An antibody Fv against a DUF2508 family protein

The starting design is an antibody Fv whose loops lie across the helices of its target, a DUF2508 family protein from Bacillaceae. The heavy chain covers most of the site, while the light chain reaches toward the target's C-terminal tail.

Target sequence: MFFRRKGKLRKEYDEKLINQIHLLKSQWDHQNHLLDNSFDPFGEVNLQVKISGAKYVFLLREARKRKISAIK

Starting design: VH: QVQLVQSGAEVKKPGSSVKVSCKASGYTFTTPVMSWVRQAPGQGLEWIGGIIPLYGYTNYNAKFQGRVTITVDKSTTTAYMELSSLRSEDTAVYFCARKPLSPRYVDRDVWGQGTTVTVSS VL: DIQMTQSPSSLSASVGDRVTITCKASQSSGGLKAWYQQKPGKAPKFLIYADGTRKSGVPDRFSGSGSGTDFTLTISSLQPEDFATYFCQQSHLLILTFGQGTKLEIK

Backbone model:
């Protein structure tokens, strides 16, 4: 395989990972706000916040392993 | 009402450790990020690290890696920051803060009152 | 890691003046950019994001702008209560980075 093609696929994956992290960050922040300000008798908002947070932490760990720093 | 109330001022000797507490109330403690920031006299703000209490996920400023430990007690909704091997340059006011992750929730920015730590021989 | 550089470090101005404080990041990021005000002996107080979103109760004489590496805080007509130290701050991947601060003084 050509290094140029392999390097391009890595960049595309890392950019998608960073974009997903930003999306989950925004969703998680919104859900934390809803949890603080909602009546949640069945715990559904609380569960959604926990699931979103776990996804966010998982992607942050992946970015750390790949030593991704900033989005261009 | 969201509040972050920190432990009182401390005077420490070089080489010792300090553990600052931050009691949170008025929100669901476990899911938002809790951050720690310090400010030396006449200096700017310096990020130490943060924690997501539910997951115990910590992230530290490399400057403090190996000397700092951030923990939580979920049952008392209290965060802790412990700094070891203290030096005179660690003299500062230490803040805990809950900060929003997006511009939409501007009023979620909450800071503790600060804890003065003085390191002197 | 991203470094934040503020200019100027200090600024003398009179009531009624328009002032602009600039912050430059060492590299572009998708992080959240904010401005903080701090008075002596107090915790920092969030004012405004770089997208112009102000905290409740912050007067509209405070405006924020910019994207990428460069962002600014503008105070359109200084009031006596505005004399303080101002910090830019970025949050990216749960890492907080602060500018060194700008001390805004009377005269």
């Amino acid at each position: 395989m050509f290094f140029r093609r392999k390097g391009k696929l890595r960049k595309e994956y890392d950019e998608k990972l960073i974009n997903q992290i930003h999306l989950l960050k925004s969703q998680w922040d919104h859900q934390n706000h809803l949890l603080d300000n909602s009546f949640d008798p069945f715990g559904e908002v609380n569960l959604q916040v926990k699931i979103s947070g776990a996804k966010y932490v998982f992607l942050l760990r992946e970015a750390r392993k790949r030593k991704i720093s900033a989005i261009k | 009402q969201v509040q972050l109330v920190q432990s009182g001022a401390e005077v420490k000797k070089p080489g010792s450790s300090v553990k600052v507490s931050c009691k949170a109330s008025g929100y669901t403690f476990t899911t938002p990020v809790m951050s720690w920031v310090r400010q030396a006299p006449g200096q700017g703000l310096e990020w130490i690290g943060g924690i997501i209490p539910l997951y115990g996920y910590t992230n530290y400023n490399a400057k403090f890696q190996g000397r700092v430990t951030i923990t939580v007690d979920k049952s008392t909704t209290t965060a802790y920051m412990e700094l070891s091997s203290l030096r005179s340059e660690d003299t500062a006011v230490y803040f805990c803060a809950r900060k929003p992750l997006s511009p939409r929730y501007v009023d979620r920015d909450v800071w503790g009152q600060g804890t003065t730590v003085t390191v002197s021989s | 890691d991203i470094q934040m550089t503020q200019s100027p470090s200090s600024l003398s101005a009179s009531v009624g003046d328009r002032v602009t404080i600039t912050c430059k990041a060492s590299q572009s990021s998708g992080g959240l950019k904010a401005w903080y005000q701090q008075k002596p002996g107090k915790a920092p107080k969030f004012l405004i994001y770089a997208d112009g979103t102000r905290k409740s109760g912050v007067p509209d004489r405070f405006s924020g702008s910019g994207s990428g590496t460069d962002f600014t805080l503008t105070i359109s007509s200084l009031q006596p209560e505005d004399f303080a130290t101002y910090f830019c701050q970025q949050s990216h991947l749960l890492i907080l980075t602060f500018g060194q601060g700008t001390k805004l003084e009377i005269k």

Binder residues are marked heavy or light and numbered sequentially along each chain; all other residues belong to the target. Nothing here is measured: structures and outcomes alike are computed predictions. Each mutant is built on, and compared with, the best design so far, called the template.

Problem: Heavy Arg98 forms a salt bridge with target Asp36. Is the heavy R98N mutant predicted to bind more strongly?

Solution: No, it is predicted to be far weaker, and it cannot be placed reliably on the target. Short, neutral asparagine probably cannot replace the charge pairing.

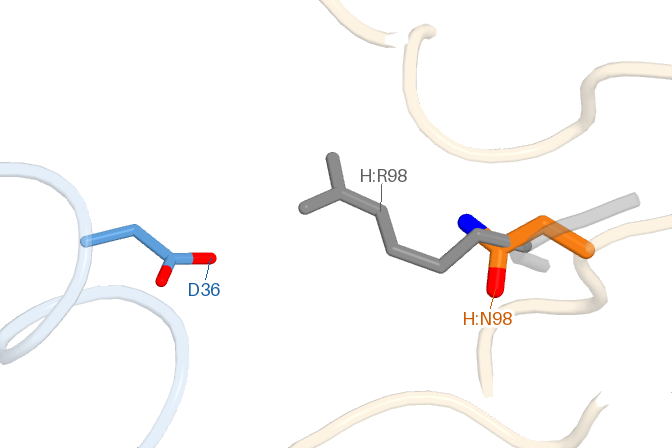
Heavy R98N beside target Asp36, with the old side chain gray, the new one orange and the target blue. Each close-up shows one of several predicted models, with close polar atoms joined by dashes; the discussion ignores those that don't recur across predictions.

Problem: Heavy Arg108 also pairs with Asp36 and rests against Asn32 and His33. Is heavy R108T a favourable change?

Solution: No, it is predicted to be unfavourable, and the pose becomes uncertain. This acidic patch seems to want both arginines.

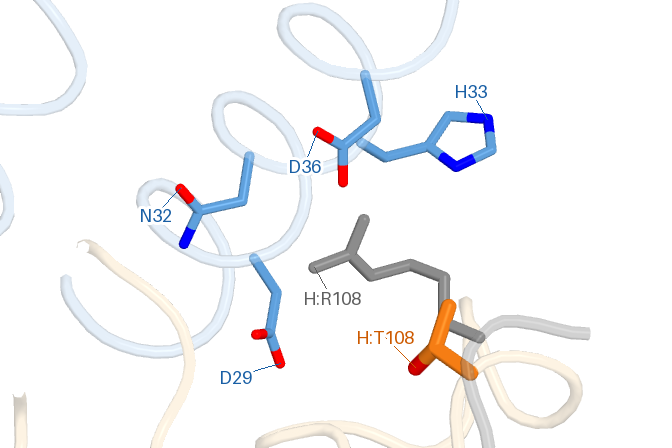
Heavy R108T with target Asp29, Asn32, His33 and Asp36.

Problem: Heavy Thr58 only grazes Arg64, as light Gly30 does His22 and Lys25. What would you anticipate from heavy T58I with light G30Y?

Solution: An improvement is predicted, and this mutant becomes the template. Light Tyr30 lies against Ile18 and His22 and hydrogen-bonds to Asn19, while heavy Ile58 still only grazes Arg64. The ring plausibly covers surface that glycine leaves bare, but neither mutation is tested alone.

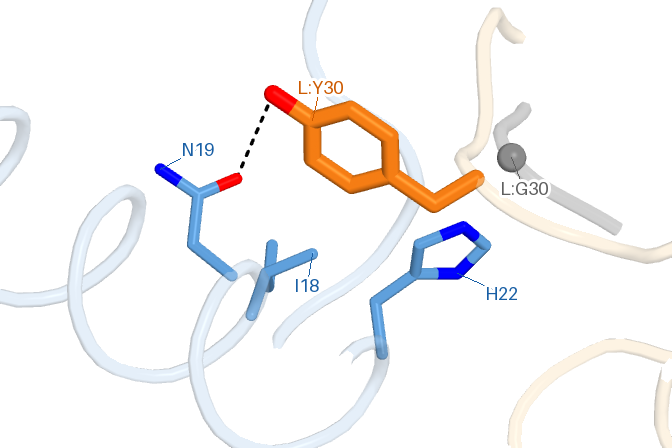
Light G30Y with target Ile18, Asn19 and His22.

Problem: Heavy Tyr55 covers Gly53, Ala54 and Val57 and hydrogen-bonds to the backbone of Lys50 and Ala54. Is heavy Y55G predicted to be the better binder?

Solution: No, it is predicted far worse, with no dependable pose. The target's small glycine and alanine probably leave a flat seat for a ring, which the mutant leaves empty.

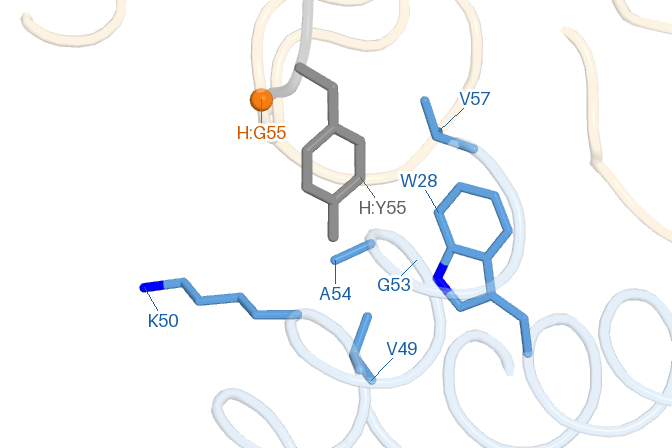
Heavy Y55G with target Lys50, Gly53, Ala54 and Val57.

Problem: Heavy Lys99, in CDR-H3, makes no lasting contact with the target. Does heavy K99I strengthen predicted binding?

Solution: No, predicted binding weakens. The isoleucine makes no lasting contact either, but heavy Leu101 loses its packing with Trp28 and Asp29, and heavy Ser102 its backbone hydrogen bond to Asp29. The lysine may help shape the loop.

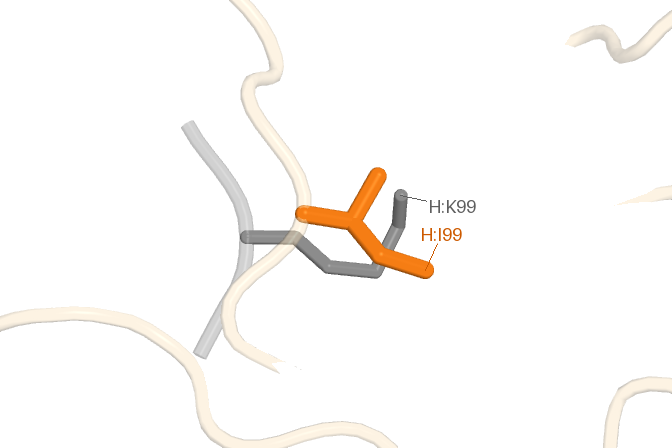
Heavy K99I, with no target residue near enough to draw.

Problem: In the template, light His92 in CDR-L3 just brushes Ser69 and Ala70. Could you say whether light H92F is favourable?

Solution: Yes, it is predicted to be highly favourable, and it is carried forward. Light Phe92 nestles among Ile18, Ile68, Ser69 and Ala70. Elsewhere, light Ile2 reaches Ala70, and the backbones of heavy Tyr55 and heavy Leu101 hydrogen-bond to Arg61 and Lys25 respectively, although light Tyr30 lets go of Asn19. A nonpolar ring likely suits the isoleucines where helix meets tail.

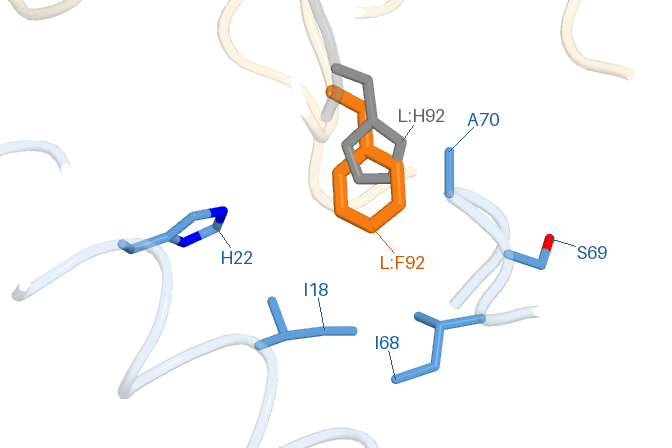
Light H92F with target Ile18, Ile68, Ser69 and Ala70.

Problem: Heavy Tyr55 sits over Gly53, Ala54 and Val57, and heavy Asn59 hydrogen-bonds to Arg64. What would you expect from heavy Y55Q with heavy N59R?

Solution: A steep decline is predicted, with no trustworthy placement. Glutamine lacks the ring, and the new arginine may repel Arg64; either could be responsible.

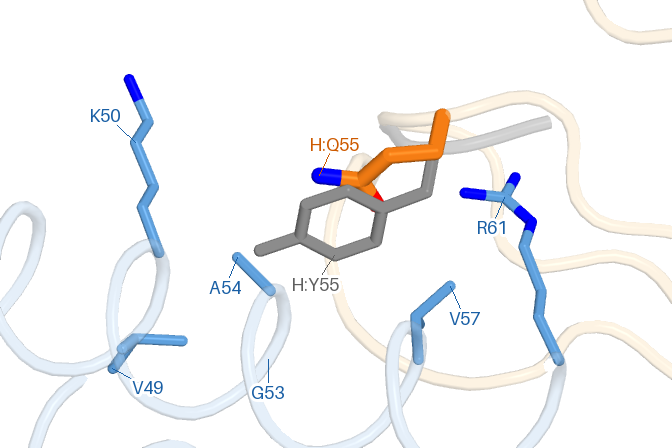
Heavy Y55Q, laid onto the template's pose, with target Lys50, Gly53, Ala54 and Val57.

Problem: Light Tyr30 now touches Ile18, Ala70, Ile71 and Lys72, and shares a backbone hydrogen bond with Ala70. Is light Y30D predicted to bind better?

Solution: No, it is predicted worse. The aspartate rests only on His22, and light Ile2 and light Gln27 lose Ile71. A small, charged group seems a poor substitute for a ring spanning helix and tail.

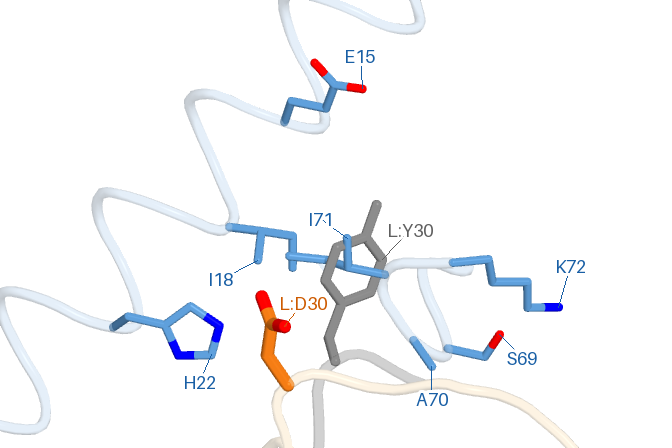
Light Y30D with target Ile18, His22, Ala70, Ile71 and Lys72.

Problem: Heavy Ile52 leans on Trp28, and heavy Tyr55 hydrogen-bonds to the backbone of Lys50 and Ala54. Should heavy I52L with heavy Y55F give a stronger binder?

Solution: No, the model gives a weaker one. Leucine still meets Trp28 and phenylalanine keeps the ring's packing, but the tyrosine's hydrogen bonds vanish and heavy Val33 loses Trp28. The missing hydroxyl may matter, though its effect cannot be separated from the leucine's.

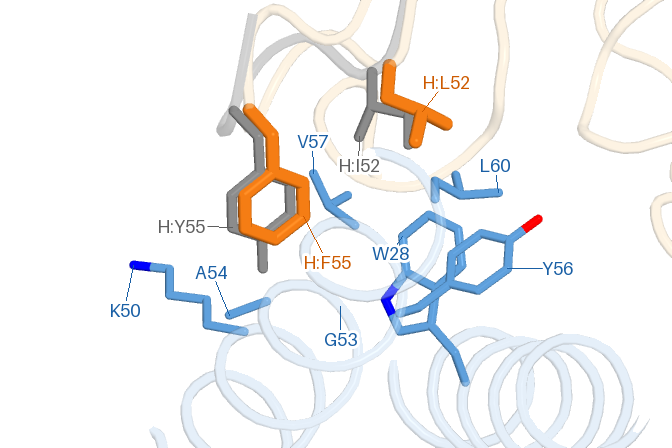
Heavy I52L and Y55F with target Trp28, Lys50, Ala54 and Val57.

Problem: Light Gln27, in CDR-L1, lies against Ile71. Would you call light Q27W favourable for binding?

Solution: No, the prediction is unfavourable. Tryptophan finds no stable contact, light Ile2 loses Ala70 and Ile71, and light Ser28 loses its backbone pairing with Lys72. The added bulk probably unsettles the fit along the tail.

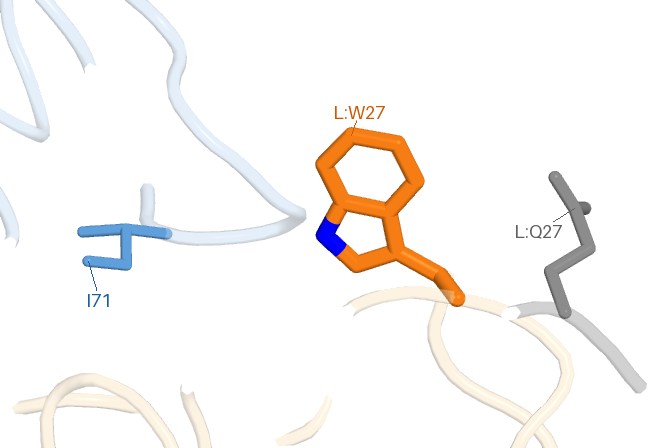
Light Q27W with target Ile71.

Problem: Heavy Pro32, in CDR-H1, scarcely reaches Trp28 and Asn32. If you try heavy P32N, what do you anticipate?

Solution: Predicted binding improves, and the mutation joins the template. The new side chain only skims target Asn32, so the contacts do not explain the gain.

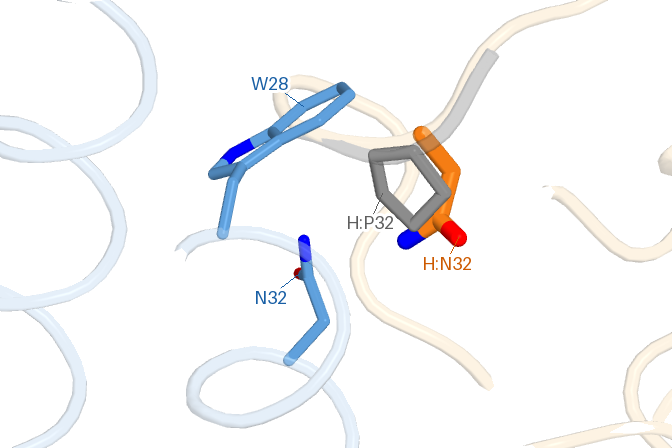
Heavy P32N with target Trp28 and Asn32.

Problem: Light Ser29 sits against Ala70. Is the light S29F mutant predicted to be the better binder?

Solution: No, it is predicted much worse. Phenylalanine still touches Ala70, but other contacts shift, with light Ile2 losing Ile71 and heavy Arg104 losing His30. There may be too little room for a ring beside the tail.

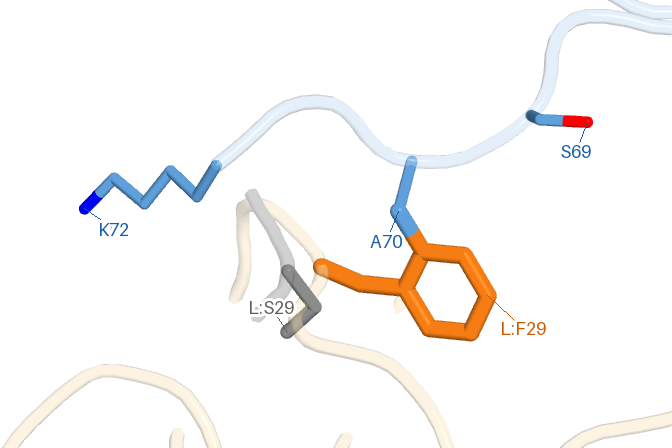
Light S29F with target Ser69, Ala70 and Lys72.

Problem: Light Leu93 contacts Ile21 and Leu60. Is light L93V expected to bind more strongly?

Solution: No, it is expected to be far weaker. Valine keeps Leu60 but misses Ile21, and neighbouring light Phe92 loses Ile18 and Ile68. This hydrophobic patch apparently needs leucine's reach.

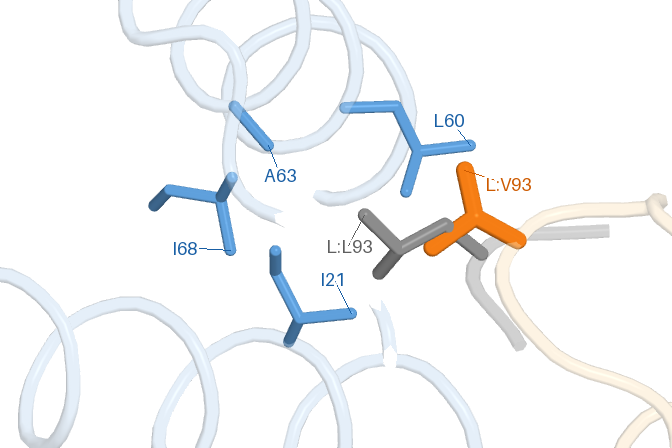
Light L93V with target Ile21, Leu60, Ala63 and Ile68.

Problem: Heavy Ile52, in CDR-H2, rests on Trp28. Is heavy I52M a favourable mutation?

Solution: No, it is computed to be very unfavourable. Methionine keeps Trp28 and adds Tyr56 and Val57, so lost contacts are not the explanation. Perhaps the stiffer, beta-branched isoleucine fits better.

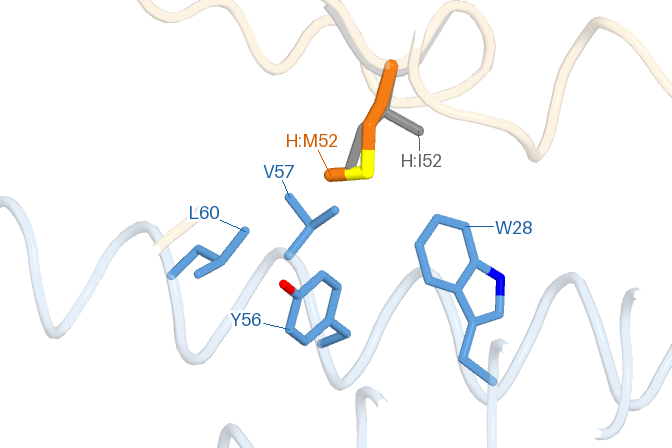
Heavy I52M with target Trp28, Tyr56, Val57 and Leu60.

Problem: Light Ser29 touches Ala70 in the tail. What outcome would you anticipate for light S29D?

Solution: A large decline is predicted. Aspartate holds no steady contact, light Ile2 loses Ala70, and light Tyr30 loses its backbone hydrogen bond to the same residue. A charge is probably hard to accommodate where the backbones run together.

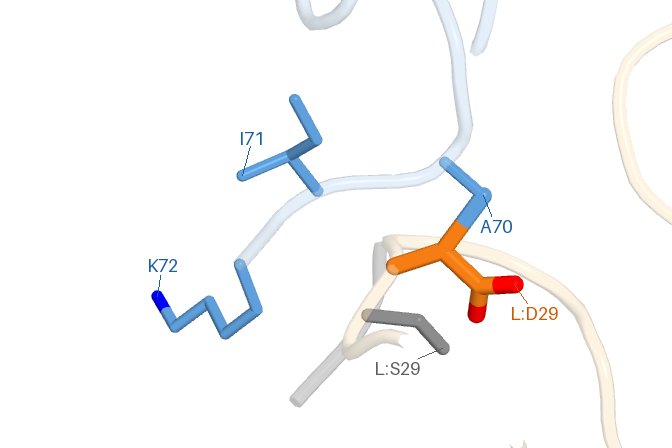
Light S29D with target Ala70, Ile71 and Lys72.

Problem: Light Phe92 contacts Ile18, Ile68, Ser69 and Ala70. Is light F92K predicted to outdo the template?

Solution: No, it is predicted far worse, and no convincing pose emerges. Burying a charge between the isoleucines would likely be costly.

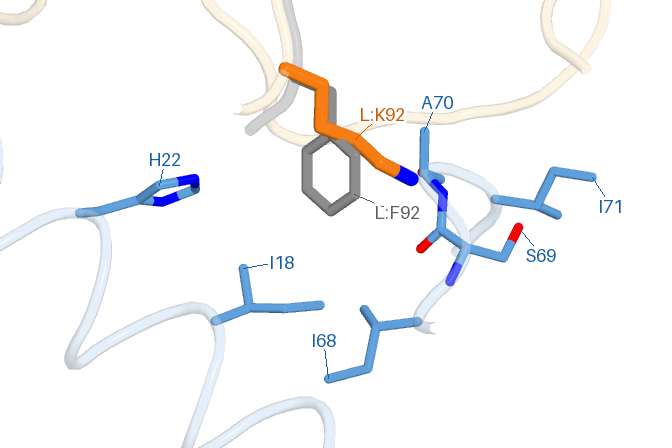
Light F92K, laid onto the template's pose, with target Ile18, Ile68, Ser69 and Ala70.

Problem: Heavy Tyr55 hydrogen-bonds to the backbone of Lys50 and Ala54, and light Ser29 meets Ala70. Does heavy Y55F with light S29G make a stronger predicted binder?

Solution: No, predicted binding is much weaker. Phenylalanine keeps the packing and the backbone bond to Arg61 but loses the bonds to Lys50 and Ala54, while glycine hardly touches the tail. Both losses may contribute.

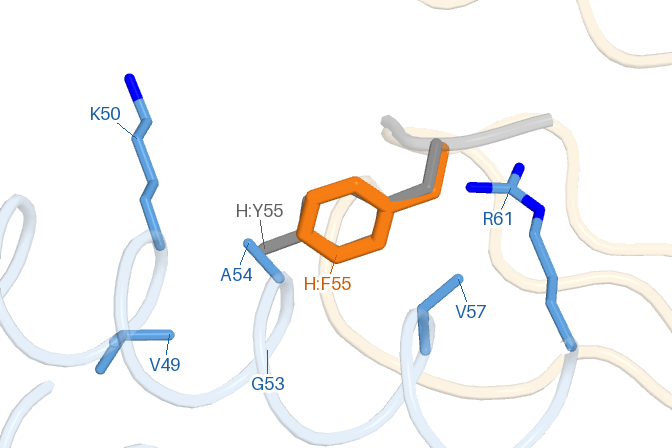
Heavy Y55F with target Lys50, Ala54, Val57 and Arg61.

The best design overall carries heavy P32N and T58I with light G30Y and H92F. It is predicted to bind far better than the start, with a confidently modelled interface.

Final design: VH: QVQLVQSGAEVKKPGSSVKVSCKASGYTFTTNVMSWVRQAPGQGLEWIGGIIPLYGYINYNAKFQGRVTITVDKSTTTAYMELSSLRSEDTAVYFCARKPLSPRYVDRDVWGQGTTVTVSS VL: DIQMTQSPSSLSASVGDRVTITCKASQSSYGLKAWYQQKPGKAPKFLIYADGTRKSGVPDRFSGSGSGTDFTLTISSLQPEDFATYFCQQSFLLILTFGQGTKLEIK

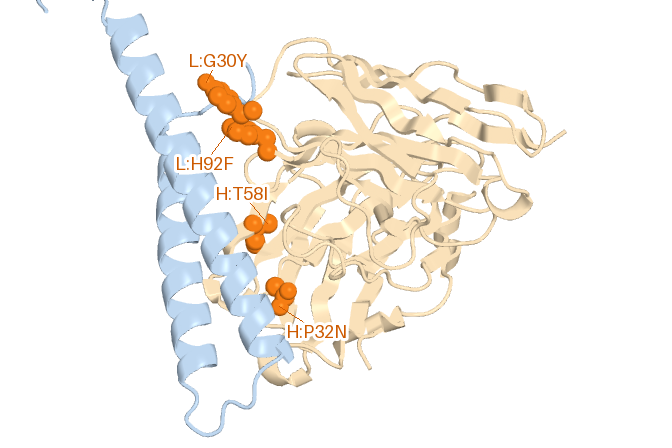
The whole final complex, with the target pale blue, the binder pale orange and side chains that differ from the start as orange spheres.

On the heavy chain, the predictions favour arginines at 98 and 108 near the target's acidic patch, isoleucine at 52 against Trp28, and tyrosine at 55, offering both a ring and a hydroxyl to the helix. They also prefer asparagine at heavy 32 and lysine at heavy 99, despite little direct contact.

On the light chain, they favour aromatic rings at 30 and 92 to bridge Ile18 and the tail, leucine at 93 to span Ile21 and Leu60, and glutamine at 27 and serine at 29 along the tail. They argue against bulk at light 27 or 29, negative charge at light 29 or 30, lysine at light 92, and a shorter side chain at light 93.